Client: Which surface of the target, a peptidase S24/S26A/S26B/S26C domain-containing protein from the PVC group, does this minibinder cover?

Target: MALSSFHSPTIIAELLRQQTPVTFRARGPSMKPTIRDGSQLHCLPAPARLPRGSIVLYTFCGRLCAHRLLRHDRHTRRMYVVGDAALTGGRWLPAESVLGVVVAARDERRERPLATRAARWRGLLRHVLRPARRWVHRWRQRLHALTSAKRPS

Starting binder: DRRAEVEAAVDARLAALVASLPPGDSPYRAEPFDFEVDGRPFRSLHIAFFRPDELDRPERLVQVLGRLDDPERPPRELGVSPDGRVTDPPDALR

Modelled complex:
């Protein structure tokens, strides 16, 4: 609805479009555990070439989102992005809608580089392992249901 | 401490700027949003004004900015288009 779009940090999007680096605090759980809610994100404007495994910034439904780039389809000029907490799914977006890249995140404990080759490969591995993570998640849900079921008696 | 005093002074000046805006029938204020450019910290507020019978479409949008590390610098009002895009971007941040 129109009211929610006025909460959007449009100044961040405009700064990145004007090639200005920006730092701001993350909101939301979609990049856990890589980025905790409230972490300070250091962001650069999108480079001409975005390597796979980069954490990209884009707008969706009036909100500024940060997700990991898994695939770049150069024929259709689309990019496939997924939050690190996601077990299924992802989103295709036009390449031109990417505003910037998150290069570091800082929380109370430490600052983590996120754009290094090692950080990108670690992030990509996390998504390669989604089928195994999903299987573990379902197993945990079955165990919880068995241990939490009330017995009539 | 010194930083908390500066932030409080900036918040007071932001509140004063917001109070000086031409009144509207139904103002909506988003929560403050903080960001940093080139080591300079800022606090922004988005304000939308609605007519009483058109709550799905704002009559006027305003964004105000305060510099969190410099209480002597007055806060700035930025132009905002109806779709939420800032019309007077980064030179206002210098």
């Amino acid at each position: 609805m129109a009211l929610s779009s006025f909460h959007s940090p449009t100044i961040i999007a405009e700064l990145l479009r004007q090639q200005t680096p920006v730092t701001f605090r993350a909101r939301g759980p979609s990049m856990k555990p890589t980025i905790r809610d409230g972490s300070q994100l250091h962001c650069l404007p999108a480079p001409a070439r975005l390597p796979r495994g980069s954490i990209v910034l884009y707008t969706f439904c009036g909100r500024l989102c940060a997700h990991r780039l898994l695939r770049h389809d150069r024929h259709t000029r689309r990019m496939y992005v997924v939050g690190d907490a996601a077990l299924t799914g992802g989103r295709w977006l036009p390449a031109e809608s990417v505003l910037g890249v998150v290069v570091a995140a800082r929380d109370e404990r430490r600052e983590r580089p996120l754009a290094t080759r090692a950080a990108r490969w670690r992030g990509l591995l996390r998504h390669v392992l989604r089928p195994a993570r999903r299987w573990v998640h379902r197993w945990r849900q079955r165990l919880h249901a068995l241990t939490s079921a009330k017995r009539p008696s | 401490d010194r930083r908390a005093e500066v932030e409080a002074a900036v918040d007071a000046r932001l509140a004063a700027l917001v109070a000086s805006l031409p009144p509207g029938d139904s103002p909506y204020r988003a929560e403050p949003f903080d960001f940093e450019v080139d080591g300079r910290p800022f606090r922004s507020l988005h304000i939308a004004f609605f007519r009483p019978d058109e709550l799905d479409r704002p009559e006027r949008l305003v964004q105000v900015l305060g510099r969190l590390d410099d209480p002597e610098r007055p806060p700035r009002e930025l132009g905002v288009s109806p779709d939420g895009r800032v019309t007077d971007p980064p030179d206002a941040l210098r």

Consultant: It covers the N-terminal loop, the helix that follows and a neighbouring strand. All structures and binding effects here come from computation, not measurement.

Client: With the starting design as the reference, what do p.Asp38Asn and p.Arg85Leu do?

Consultant: The pair is predicted to be harmful. In the binder's loops, Asp38 has no stable contact, while Arg85 forms a salt bridge with target Glu14, near the like-charged Arg17. Leucine cannot keep that bridge, which may matter, but the variant has no reliable placement to inspect.

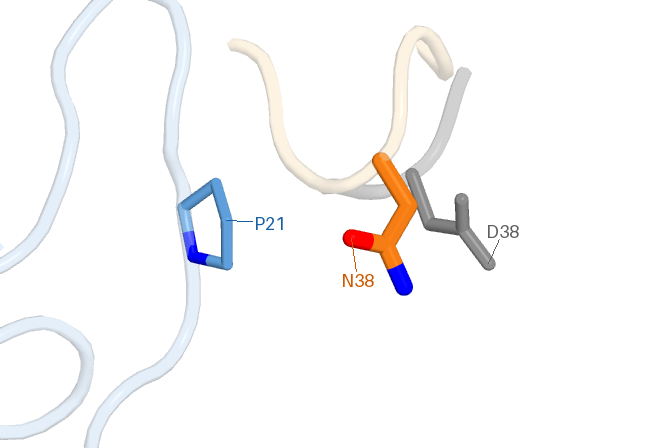
Binder edit p.Asp38Asn near target Pro21, with old side chains gray, new ones orange and target residues blue. Only one of the repeated predictions is pictured each time, with dashes for its possible hydrogen bonds; the text counts only contacts that most of the models share.

Client: What about p.Asp34Glu with p.Glu36Pro?

Consultant: They are predicted to be very harmful. On the binder's first strand, Asp34 only grazes target Phe24 and Arg25, but Glu36 shares a backbone hydrogen bond with target Thr23. Proline lacks an amide hydrogen and may disrupt that pairing.

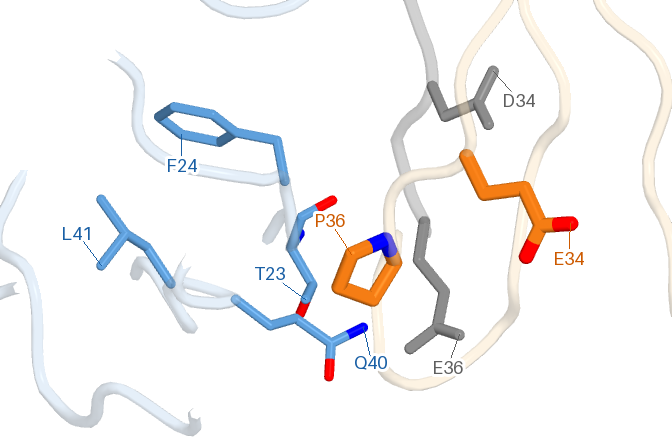
Edits p.Glu36Pro and p.Asp34Glu with target Thr23, Phe24, Gln40 and Leu41.

Client: And p.Asp56Phe?

Consultant: It is predicted to be harmless, ranking about level, so the reference stays. This binder loop position brushes target Ala2 as aspartate and finds no lasting partner as phenylalanine. Binder Leu61 also loses target Phe6, apparently at little cost.

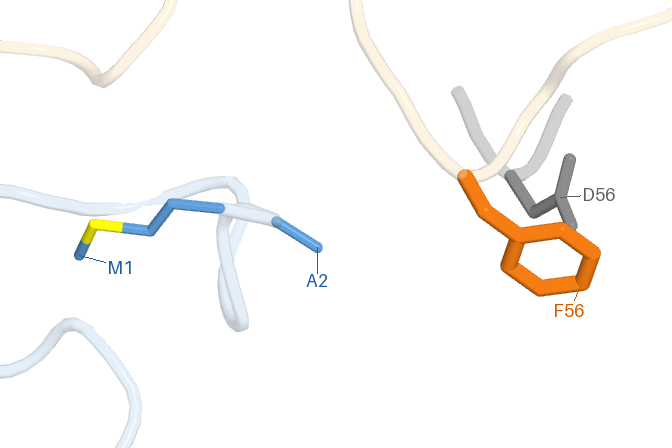
Edit p.Asp56Phe with target Met1 and Ala2.

Client: How do p.Ala30Gly and p.Phe50Val fare?

Consultant: Together they are predicted to be very harmful. Binder Ala30, on the first strand, rests against target His7, and Phe50, on the second, against target Leu3. Both replacements remove nonpolar surface, and glycine can loosen a strand, so either could be responsible.

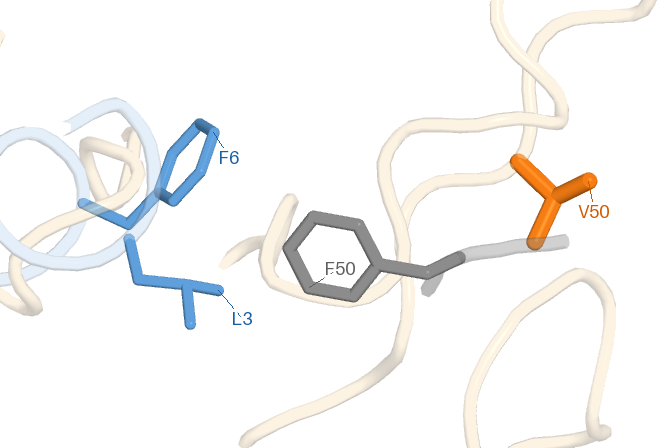
Edit p.Phe50Val with target Leu3 and Phe6.

Client: What happens with p.Tyr28Met and p.Phe33Ile?

Consultant: This round is predicted to be severely harmful. On the binder's first strand, Tyr28 has no consistent contact, whereas Phe33 lies against target Pro9, Ile12 and Phe24. Branched isoleucine may fit that patch poorly, though the variant's position is too uncertain to tell.

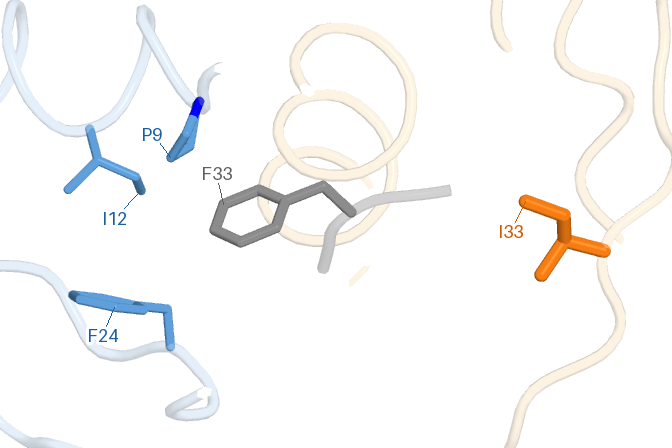
Edit p.Phe33Ile with target Pro9, Ile12 and Phe24.

Client: And p.Val37Trp with p.Gly84Thr?

Consultant: The combination is predicted to be very harmful. Binder Val37, on the first strand, skims target Leu15 and Thr20 through Val22, and the backbone of loop residue Gly84 hydrogen-bonds to target Thr10. Tryptophan could crowd its site, or threonine could strain the loop.

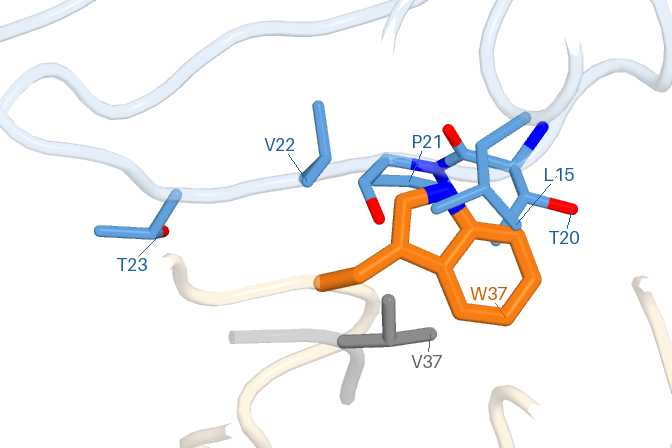
Edit p.Val37Trp with target Leu15, Thr20, Pro21, Val22 and Thr23.

Client: What does p.Leu93Ala do?

Consultant: It is predicted to be helpful and gives a new reference. Near the binder's C-terminus, alanine gives up leucine's contact with target Leu15. Meanwhile, binder Arg85 gains packing against target Glu14, and binder Val86 against target Thr10. Perhaps the smaller residue lets the loop settle against the helix.

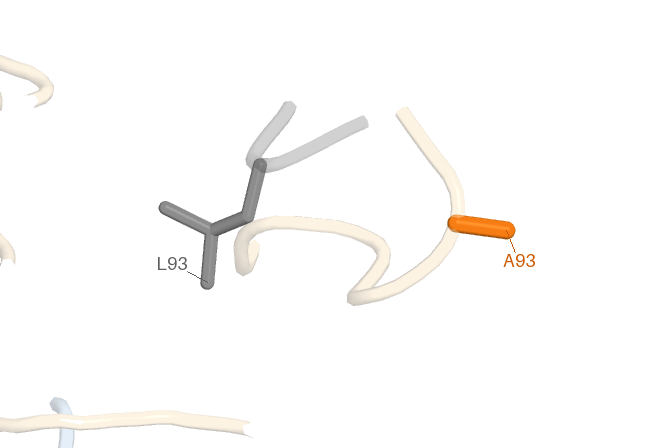
Edit p.Leu93Ala, with no target residue near enough to draw.

Client: What about p.Phe50Met and p.Gln63Leu?

Consultant: They are predicted to be very harmful. Binder Phe50 has no persistent contact in this reference, but Gln63, on the third strand, hydrogen-bonds to target Thr10. Leucine's side chain cannot do that, a plausible cause, though the edits are not separated.

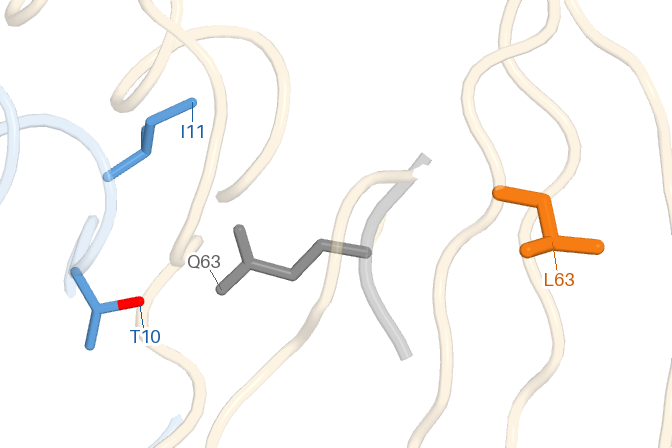
Edit p.Gln63Leu with target Thr10 and Ile11.

Client: And p.Glu31Gln?

Consultant: On its own it is predicted to be very harmful. Glu31, on the binder's first strand, leans on target His7 and hydrogen-bonds to it. Glutamine is similar in size but neutral, and the variant docks uncertainly, suggesting that the carboxylate matters.

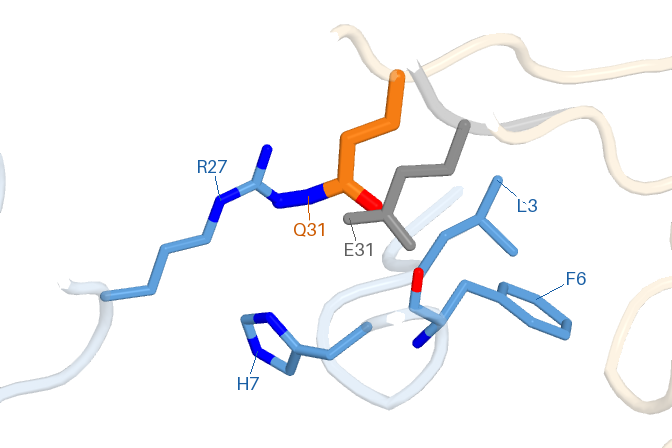
Edit p.Glu31Gln with target Leu3, Phe6, His7 and Arg27.

Client: How does p.Phe35Asn fare?

Consultant: This edit is predicted to be severely harmful. From the binder's first strand, Phe35 nestles among target Ile11, Ile12, Leu15 and Val22. Small, polar asparagine probably leaves that hydrophobic patch unfilled.

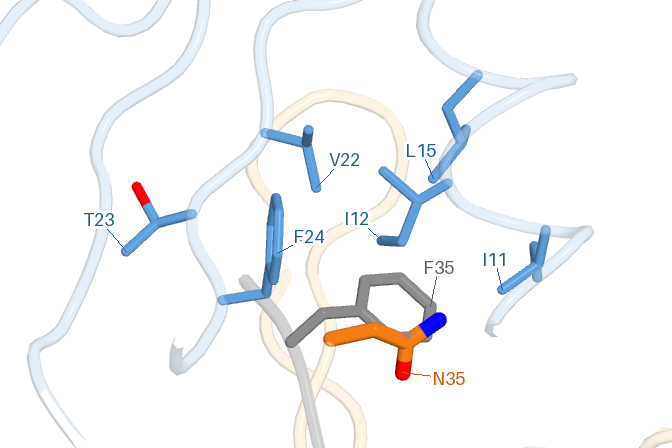
Edit p.Phe35Asn with target Ile11, Ile12, Leu15, Val22, Thr23 and Phe24.

Client: What about p.Arg57Gly?

Consultant: It is predicted to be very harmful. Binder Arg57 sits in a loop without a regular target partner, so contacts do not explain this. Glycine might make the loop too flexible.

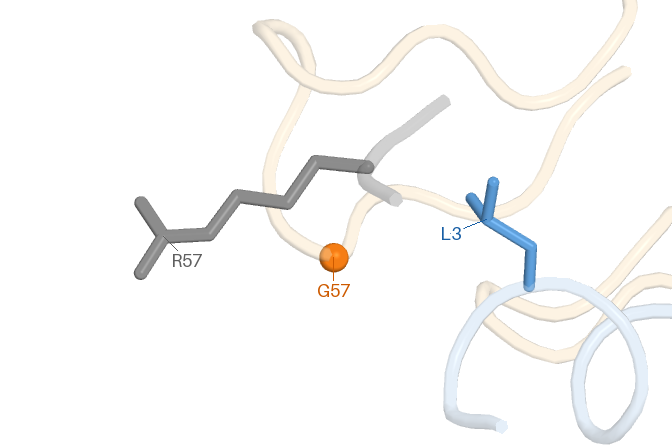
Edit p.Arg57Gly with target Leu3.

Client: And p.Phe33Met with p.Ala48Ser?

Consultant: The pair is predicted to be helpful, and both enter the reference. Binder Met33 keeps target Ile12 and trades Pro9 and Phe24 for His7. On the second strand, Ser48 drops alanine's contact with target Phe6. Binder Val37 gains target Thr20, while Arg85 and Val86 lose packing against target Glu14 and Ile11, respectively. Flexible methionine may adapt where isoleucine could not, but neither appears alone.

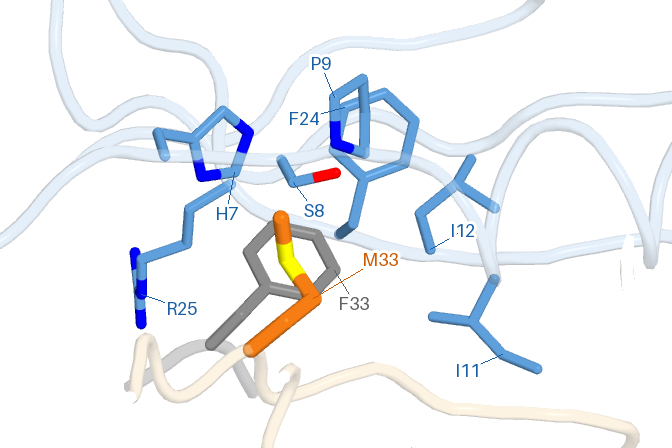
Edit p.Phe33Met with target His7, Ser8, Pro9, Ile11, Ile12, Phe24 and Arg25.

Client: What do p.Ser44Thr and p.Ala93Leu do?

Consultant: Jointly they are predicted to be very harmful. Binder Ser44, on the second strand, just reaches target Ile11, and Ala93 grazes target Leu15. Restoring leucine undoes an earlier gain, though threonine's extra methyl could also crowd the interface.

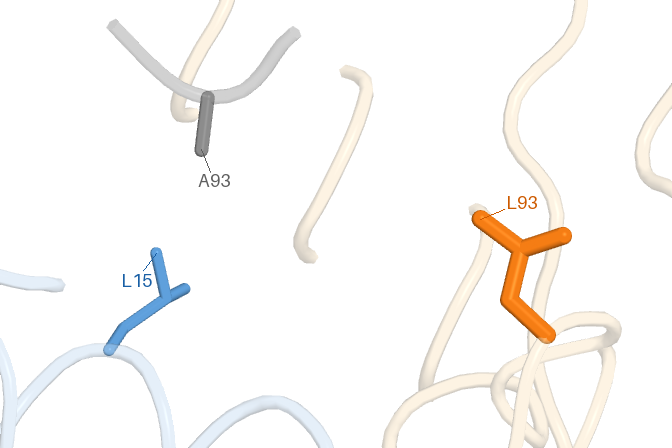
Edit p.Ala93Leu with target Leu15.

Client: What about p.Tyr28Ser and p.Pro89Thr?

Consultant: These are predicted to be very harmful. Binder Tyr28 now makes backbone hydrogen bonds with target Met1 and Leu3 and lies against Met1 and Ala2; loop residue Pro89 brushes target Gln18. Losing either the aromatic surface or proline's rigidity could explain the result.

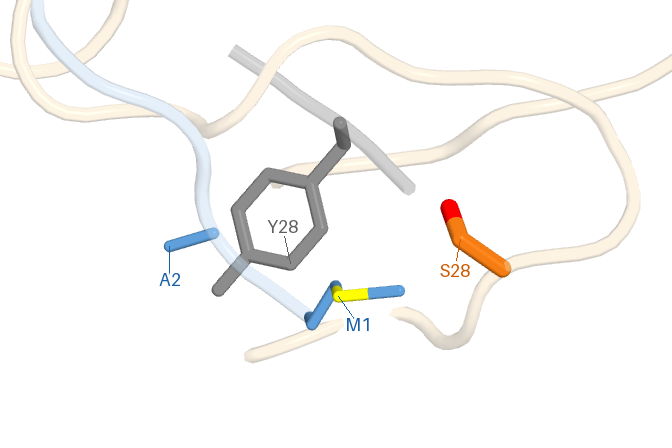
Edit p.Tyr28Ser with target Met1 and Ala2.

Client: And p.Asp88Ile?

Consultant: It is predicted to be helpful and joins the reference. Aspartate at this binder loop position has no stable contact. Isoleucine meets target Ile11, Glu14 and Leu15, and its backbone hydrogen-bonds to Gln18. Binder Glu31 gains target Ser8 and Ser44 gains Ile11, while Val37, Val86 and Pro90 lose Leu15, Glu14 and Ile11, respectively. A neutral, nonpolar side chain likely suits this partly oily helix face, which also carries a negative charge.

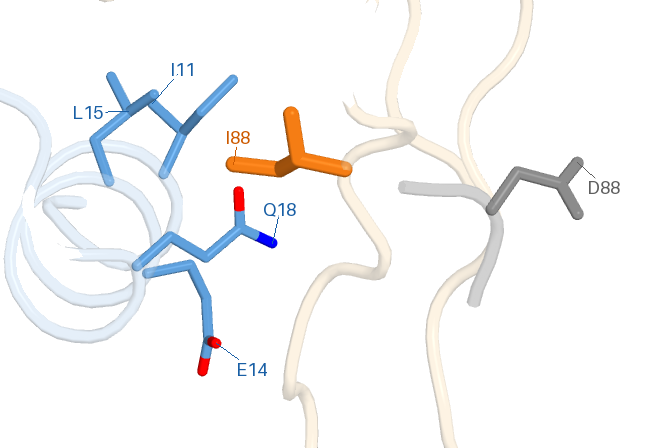
Edit p.Asp88Ile with target Ile11, Glu14, Leu15 and Gln18.

Client: Which design is best overall?

Consultant: The one carrying p.Phe33Met, p.Ala48Ser, p.Asp88Ile and p.Leu93Ala. It is predicted to be far better than the start, with a confidently modelled interface.

Final binder: DRRAEVEAAVDARLAALVASLPPGDSPYRAEPMDFEVDGRPFRSLHISFFRPDELDRPERLVQVLGRLDDPERPPRELGVSPDGRVTIPPDAAR

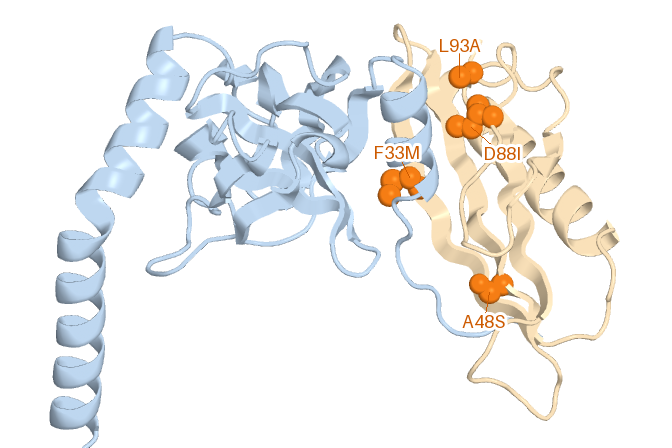
The final complex, with the target pale blue, the binder pale orange and changed side chains as orange spheres.

Client: What does this target want from a binder?

Consultant: The predictions favor hydrophobic cover for target Ile11, Ile12, Leu15 and Val22, supplied by binder Phe35, Ile88 and Met33. They favor glutamate at binder position 31 beside target His7 and a small residue at 93. The best design also keeps backbone pairing through Tyr28 and Glu36, Gln63's hydrogen bond to target Thr10, and Arg85's salt bridge to target Glu14, though these positions change only in paired edits.

The predictions argue against a small polar residue at binder position 35, neutralizing Glu31 and glycine at 57, and more tentatively against proline in the paired strand or extra bulk at 37 and 84.